Designing a minibinder against a bacterial RidA family protein

The target is a bacterial protein of the RidA family. Its binding site is made of loops, including the stretch at its N-terminus, and one helical face. The binder is a 79-residue miniprotein with three helices, and all replacements are made in it. The structures and binding effects described here may be plausible, but they come from computation, not measurement.

Target sequence: MLDPKSVPLSPAIAAGDFLFLSGQIAFGPDGAMAGDDIASQTHQVFRNIQAVLATHGATLENVVNATVYLTDPEDFAAFNTVYADYFPGTPPARTTVIAGLLAGARVELTVIARQSSKDTASGPGM

Starting binder, the first parent sequence: SGENARILLAADNIPEFYVPPFLYLVKEEKKKNGDFSDEDAKEAIREFFAYRYEKAQEKFGENPGVKKIHEDRLEQVLQ

Structure prediction before any mutation:
Amino acid sequence: MLDPKSVPLSPAIAAGDFLFLSGQIAFGPDGAMAGDDIASQTHQVFRNIQAVLATHGATLENVVNATVYLTDPEDFAAFNTVYADYFPGTPPARTTVIAGLLAGARVELTVIARQSSKDTASGPGM
Amino acid sequence: SGENARILLAADNIPEFYVPPFLYLVKEEKKKNGDFSDEDAKEAIREFFAYRYEKAQEKFGENPGVKKIHEDRLEQVLQ
């Protein structure tokens, strides 16, 4: 029988003004990867990040740092095309590296978000 | 206020964030282990939800909203 403690992580941890998110891969609701290609997976990663941020009243506009893990350097350009659509203004600081990833993921993305003292409610868009 | 913050923190522990990685592990166990039945998978899923609810309960006490969130998601997953 599988151990119920086999996922020992928090989706996000608040510390001061910052939210630290666990890395997200392209799990859909059923635990399958959302497609085999980098574009499909990147979209799902952002949906997962947005869902976590929303539980804290945050949006992608609050993201100040992004760490990107890709498995294949040939995915870099296509990844950037999708990524840019989610940050139409000033993008966060970013690191991108090549790494081995779990579960058939082509991309994993972790972000750090910041909420100002003026963002005291769950509502976005101050 | 404080009660709203506790409800929000309980929502932050909801199964939607933990369930997909666990369902992946269940699928991998079924692929690797021919003796791991569909009923074994359902039991593993029930035990997982019980554990996650126990952790939410330890953090926030009993909360009807948190309990309903766990029950609804479990029902959905087992369908």
């Amino acid at each position: 029988m599988l151990d119920p403690k086999s996922v020992p992580l928090s989706p996000a941890i608040a510390a001061g003004d910052f939210l630290f998110l666990s890395g997200q891969i392209a799990f859909g609701p059923d635990g399958a990867m959302a497609g085999d290609d980098i574009a499909s997976q990147t979209h799902q990663v952002f949906r997962n990040i947005q869902a976590v941020l929303a539980t804290h009243g945050a949006t992608l506009e609050n993201v100040v740092n992004a760490t990107v893990y890709l498995t294949d350097p040939e995915d870099f350009a296509a990844f950037n095309t999708v990524y840019a659509d989610y940050f139409p203004g000033t993008p966060p600081a970013r690191t991108t590296v090549i790494a081995g990833l779990l579960a058939g993921a082509r991309v994993e993305l972790t972000v750090i978000a910041r909420q100002s003292s003026k963002d005291t409610a769950s509502g976005p868009g101050m | 206020s404080g009660e709203n913050a506790r409800i929000l923190l309980a929502a932050d522990n909801i199964p939607e964030f933990y369930v997909p990685p666990f369902l992946y592990l269940v699928k991998e166990e079924k692929k690797k282990n021919g003796d791991f039945s569909d009923e074994d998978a359902k039991e593993a899923i029930r035990e997982f939800f019980a554990y996650r609810y126990e952790k939410a309960q330890e953090k926030f006490g009993e909360n009807p909203g948190v309990k309903k969130i766990h029950e609804d998601r479990l029902e959905q997953v087992l369908q």

What happens on changing proline 21 to arginine? The mutant is predicted to bind far more tightly and becomes the parent sequence. Pro21, in the first helix, packs against target Val7 and Phe27. Arginine keeps that packing and adds hydrogen bonds to target Gln24 and the backbone of Gly23, probably because its long stem can lie along a nonpolar surface while its tip reaches polar groups. Binder Phe17 also shifts from target Ala51, Val52 and Thr55 toward Leu9.

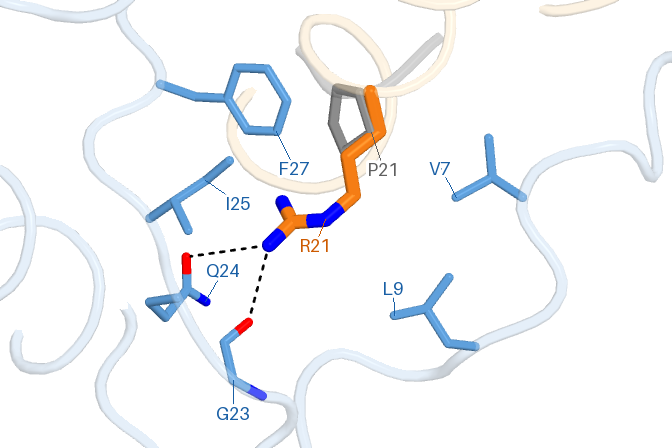
Proline 21 to arginine near target Val7, Gly23, Gln24 and Phe27, with the old side chain gray, the new one orange and target residues blue. These views use one predicted model apiece and draw its polar contacts as dashes; the text goes by what most predictions agree on, which may be fewer bonds.

What about the neighbor, proline 20 to arginine? Predicted affinity hardly moves, and the parent sequence stays. Pro20 rests on target Phe27 and Gly31, whereas arginine lies along Phe27, Gly28 and Pro29 and hydrogen bonds to Asn48 and the Phe27 backbone. Binder Phe22 and Phe48 lose touch with target Val7, which may offset the gain.

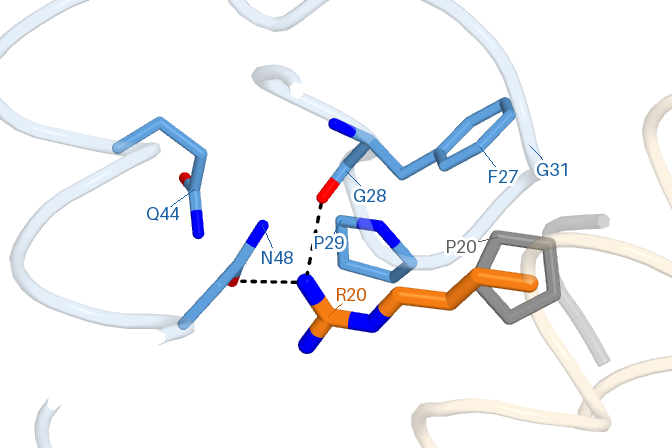
Proline 20 to arginine beside target Phe27, Gly28, Pro29 and Asn48.

How does the binder respond to glutamate 29 to histidine with histidine 70 to phenylalanine? It is a better predicted binder, and both replacements are carried forward. His29 packs against target Leu2 as glutamate did, while position 70, in the third helix, has no lasting target contact either way. Removing a charge beside a leucine may help, but the two effects cannot be separated.

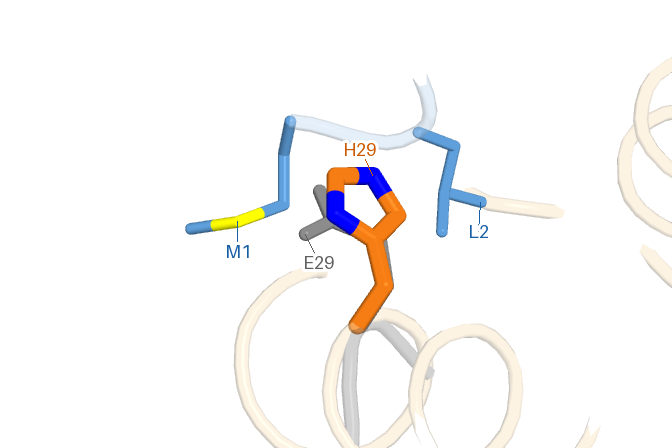
Glutamate 29 to histidine next to target Met1 and Leu2.

What comes of proline 20 to arginine together with phenylalanine 36 to methionine? This mutant is predicted to bind far more weakly and is dropped, with no reliable model of its complex. In the parent sequence, Pro20 touches target Phe27, and Phe36, in a binder loop, touches target Leu2. Methionine trades a rigid ring for a flexible chain, but its share of the loss is unknown.

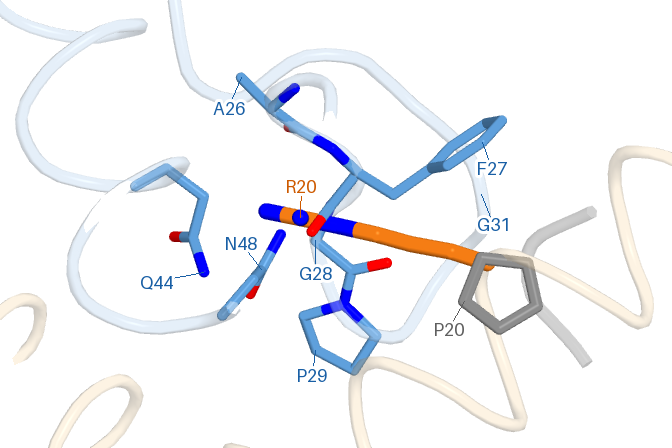
Proline 20 to arginine, laid onto the parent's pose, near target Phe27, Pro29 and Asn48.

How do alanine 10 to asparagine and phenylalanine 22 to tyrosine fare? Predicted affinity falls sharply, the binding position becomes uncertain, and neither is kept. Ala10 only grazes target Thr55, while Phe22 sits against target Leu2 and Val7. A hydroxyl may suit that nonpolar patch poorly, though the asparagine could also be responsible.

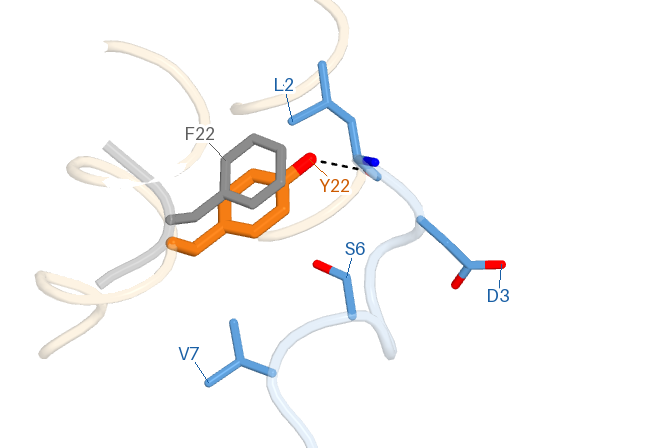
Phenylalanine 22 to tyrosine among target Leu2, Asp3, Ser6 and Val7.

And alanine 10 to threonine with proline 20 to arginine? The pair is expected to hurt badly and is set aside. Both enlarge first-helix residues, beside target Thr55 and Phe27 respectively, but the complex is too uncertain to show what either new side chain does.

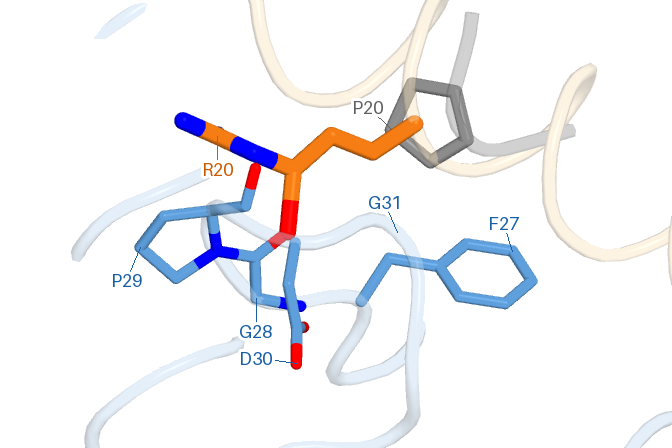
Proline 20 to arginine alongside target Phe27 through Gly31.

What is the effect of phenylalanine 22 to leucine plus arginine 52 to lysine? The mutant is a much poorer predicted binder, cannot be placed reliably and is discarded. Leucine may cover target Leu2 and Val7 less fully than the ring does. Arg52, in the second helix, only brushes target Val7, but its replacement may matter too.

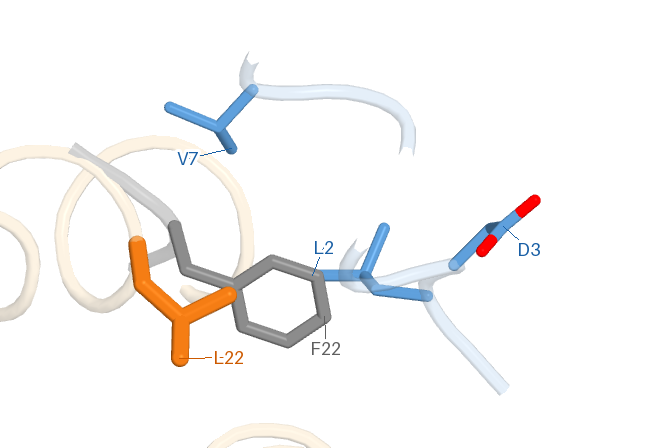
Phenylalanine 22 to leucine by target Leu2, Asp3 and Val7.

What does proline 20 to arginine do alone in the current parent sequence? Predicted affinity drops steeply, with no dependable binding position, so proline stays against target Phe27. This replacement was neutral before His29 and Phe70 arrived, so its effect appears to depend on the rest of the binder. It could also account for the losses seen alongside Met36 and Thr10.

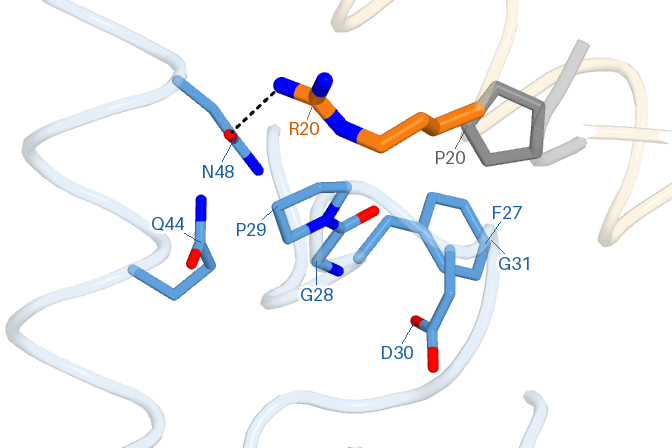
Proline 20 to arginine near target Phe27, Pro29, Gln44 and Asn48.

Where do leucine 9 to histidine and histidine 29 to valine lead? The mutant is predicted to bind much more weakly and is not kept. Leu9 packs against target Thr55 and His29 against target Leu2. Histidine is more polar than leucine and valine is less suited to helices, but without a trustworthy complex either explanation is a guess.

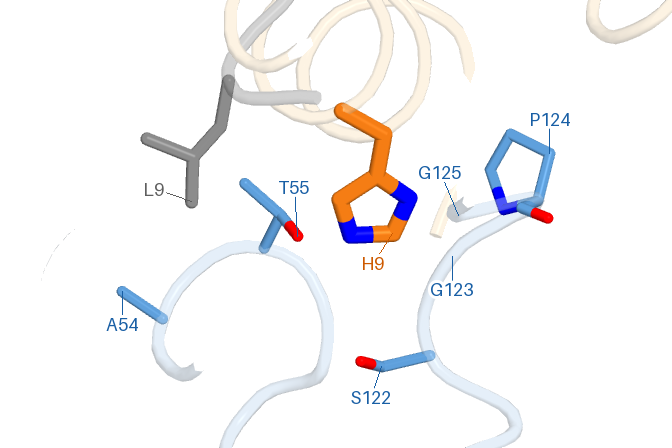
Leucine 9 to histidine, laid onto the parent's pose, near target Ala54, Thr55 and Pro124.

What if proline 15 to leucine accompanies proline 20 to arginine? Predicted affinity rises greatly, and this becomes the parent sequence. Where proline touched only target Phe27, Arg20 spans Phe27, Gly28 and Pro29 and hydrogen bonds to Asn48 and the Phe27 backbone. Binder Asn13 gains a hydrogen bond to the target's Ala51 backbone.

Position 15 has no steady target contact before or after, yet leucine is all that separates this mutant from the preceding one with Arg20 alone. Removing a proline may let the first helix settle into a shape that accommodates the arginine. Leu15 is not tested by itself.

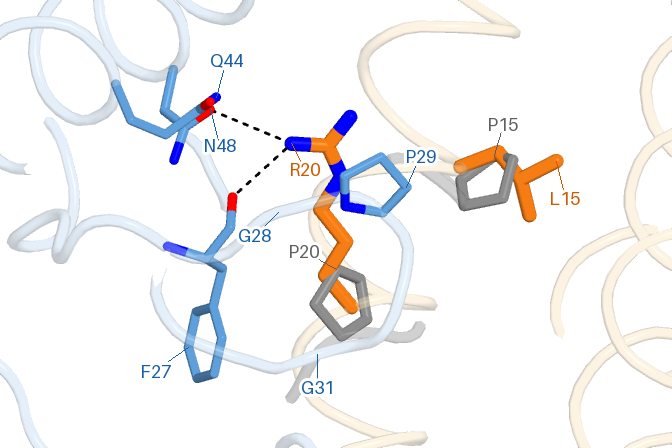
Proline 20 to arginine and proline 15 to leucine, with target Phe27, Gly28, Pro29 and Asn48.

How does alanine 10 to serine combine with glutamate 16 to tyrosine? The result is a poorer predicted binder, and the parent sequence stands. Serine keeps alanine's contact with target Thr55 and adds a hydrogen bond to its backbone, while tyrosine packs against target Pro29, which glutamate scarcely reached. However, binder Arg73 loses its hydrogen bond to the Pro29 backbone, which may outweigh the additions.

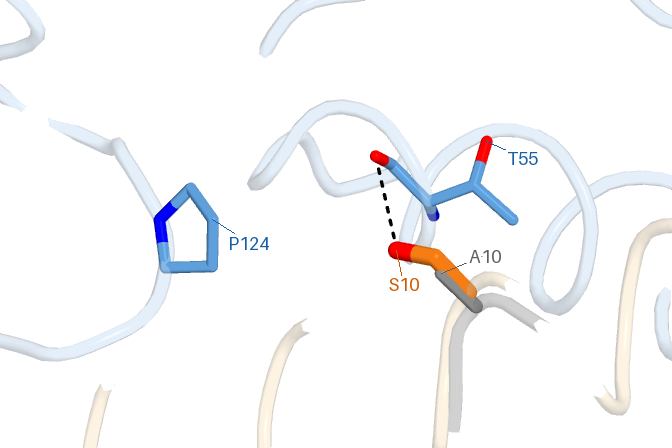
Alanine 10 to serine near target Thr55 and Pro124.

What follows from aspartate 72 to glutamate and glutamine 76 to glutamate? Predicted binding is essentially unchanged, and neither is adopted. Both third-helix positions lack steady target contacts before and after, which probably explains why extra length and charge matter little.

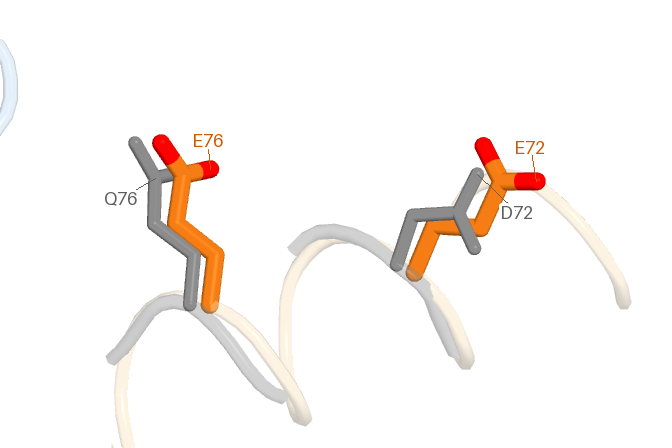
Aspartate 72 to glutamate and glutamine 76 to glutamate, with no target residue close enough to draw.

What about tyrosine 51 to phenylalanine with lysine 59 to leucine, both in the second helix? Predicted affinity holds about level, so the parent sequence remains. Phe51 packs against target Pro4 and Lys5 as tyrosine did, suggesting that the ring is sufficient. Leu59 gives up lysine's hydrogen bond to the target's Pro124 backbone and its contact with Met126, so these appear dispensable.

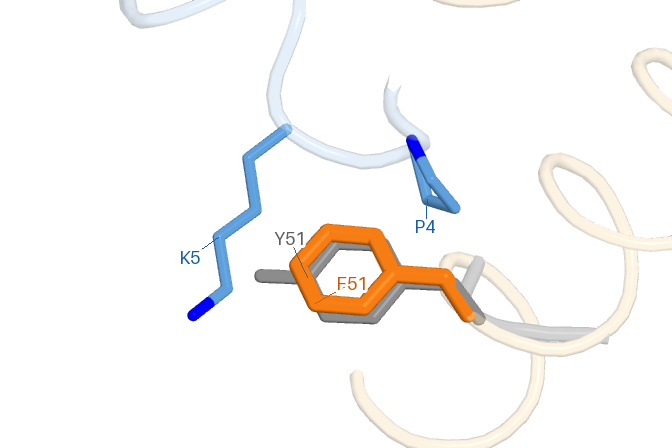
Tyrosine 51 to phenylalanine beside target Pro4 and Lys5.

How does the mutant with phenylalanine 17 to histidine and phenylalanine 22 to arginine behave? It is predicted to bind far more weakly and is dropped. Phe17 contacts target Leu9, Ser10, Pro11, Ser22 and Gln24, of which histidine retains Leu9 and Pro11. Arg22 still touches target Leu2 and hydrogen bonds to the backbones of Leu2 and Asp3, but leaves Val7, as do binder Tyr18 and Arg21. The new bonds apparently cannot make up for the lost packing, though neither replacement is isolated.

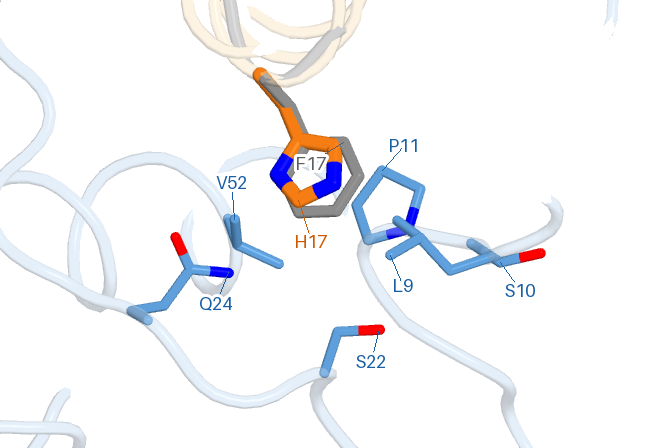
Phenylalanine 17 to histidine among target Leu9, Ser10, Pro11, Ser22 and Gln24.

What results from arginine 20 to lysine with arginine 21 to proline? These replacements are expected to hurt, and both arginines stay. Lys20 preserves the packing and the bond to target Asn48 but loses the bond to the Phe27 backbone. Pro21 still touches target Val7 and Phe27 but cannot hydrogen bond to Gly23 or Gln24. The loss fits the earlier gain from Arg21, although lysine may contribute.

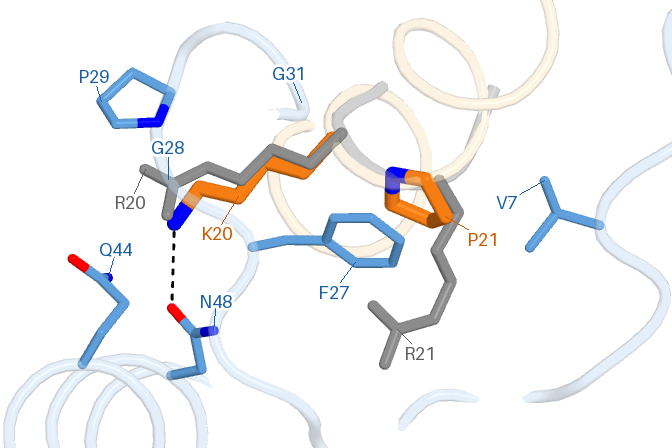
Arginine 20 to lysine and arginine 21 to proline, with target Val7, Phe27, Pro29 and Asn48.

What does arginine 73 to phenylalanine do? Predicted affinity falls a long way, and arginine is retained. Arg73 reaches from the third helix to hydrogen bond with the target's Pro29 backbone. Phenylalanine cannot donate that bond and finds no steady contact, and binder Phe17 also slips off target Gln24. With only this residue changed, the bond looks like an important anchor.

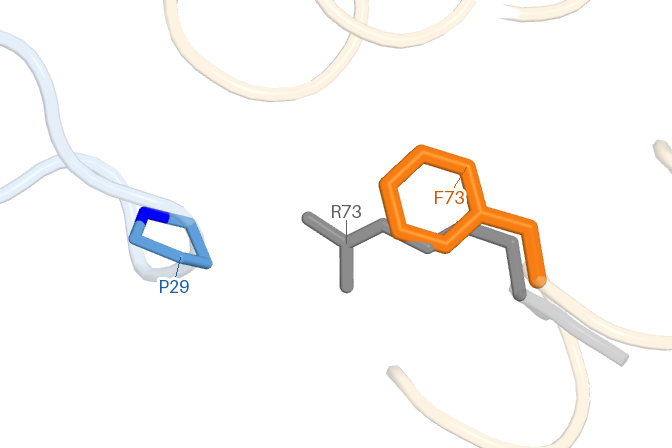
Arginine 73 to phenylalanine near target Pro29.

And phenylalanine 60 to tryptophan? It makes little difference to predicted binding and is not kept. Neither ring at this second-helix position holds a contact with the target, so the extra bulk probably has nothing to act on.

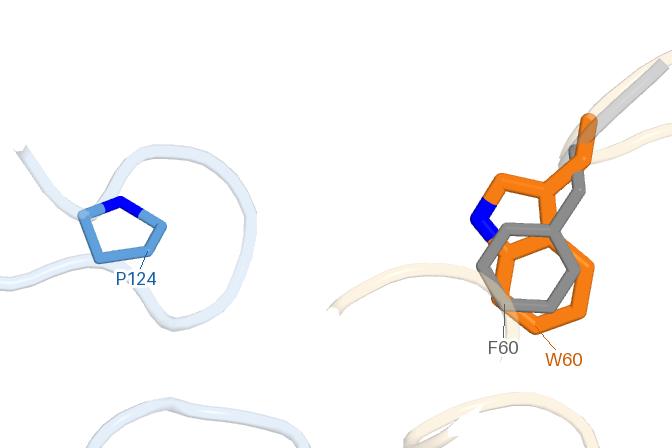
Phenylalanine 60 to tryptophan, with target Pro124.

The best design overall carries Leu15, Arg20, Arg21, His29 and Phe70. It is predicted to bind far more tightly than the starting binder, with a confidently modelled interface.

Final sequence: SGENARILLAADNILEFYVRRFLYLVKEHKKKNGDFSDEDAKEAIREFFAYRYEKAQEKFGENPGVKKIFEDRLEQVLQ

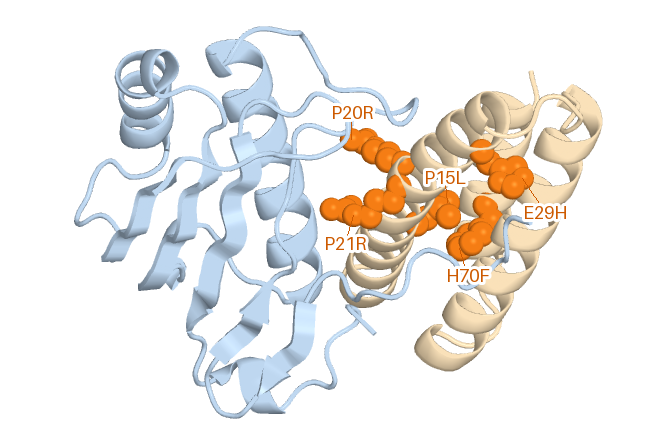
The final complex, with the target pale blue, the binder pale orange and side chains that differ from the start as orange spheres.

What does this target want from a binder? The predictions favor long side chains that donate hydrogen bonds around the target's Gly23 to Pro29 stretch. Binder Arg21 reaches Gly23 and Gln24, Arg73 holds the Pro29 backbone, and Arg20 reaches Phe27 and Asn48, paying off only when paired with Leu15 in place of proline. They also favor nonpolar rings along the target's N-terminal stretch: Phe17 at Leu9 to Pro11, Phe22 at Leu2 and Val7, and either tyrosine or phenylalanine at binder position 51 against Pro4 and Lys5. The evidence for these rings comes from paired replacements and is less certain.

The predictions argue against trading that aromatic packing for polar contacts, or adding contacts at the expense of the Arg73 bond. The replacements tried at binder positions 59, 60, 72 and 76 offer no predicted gain.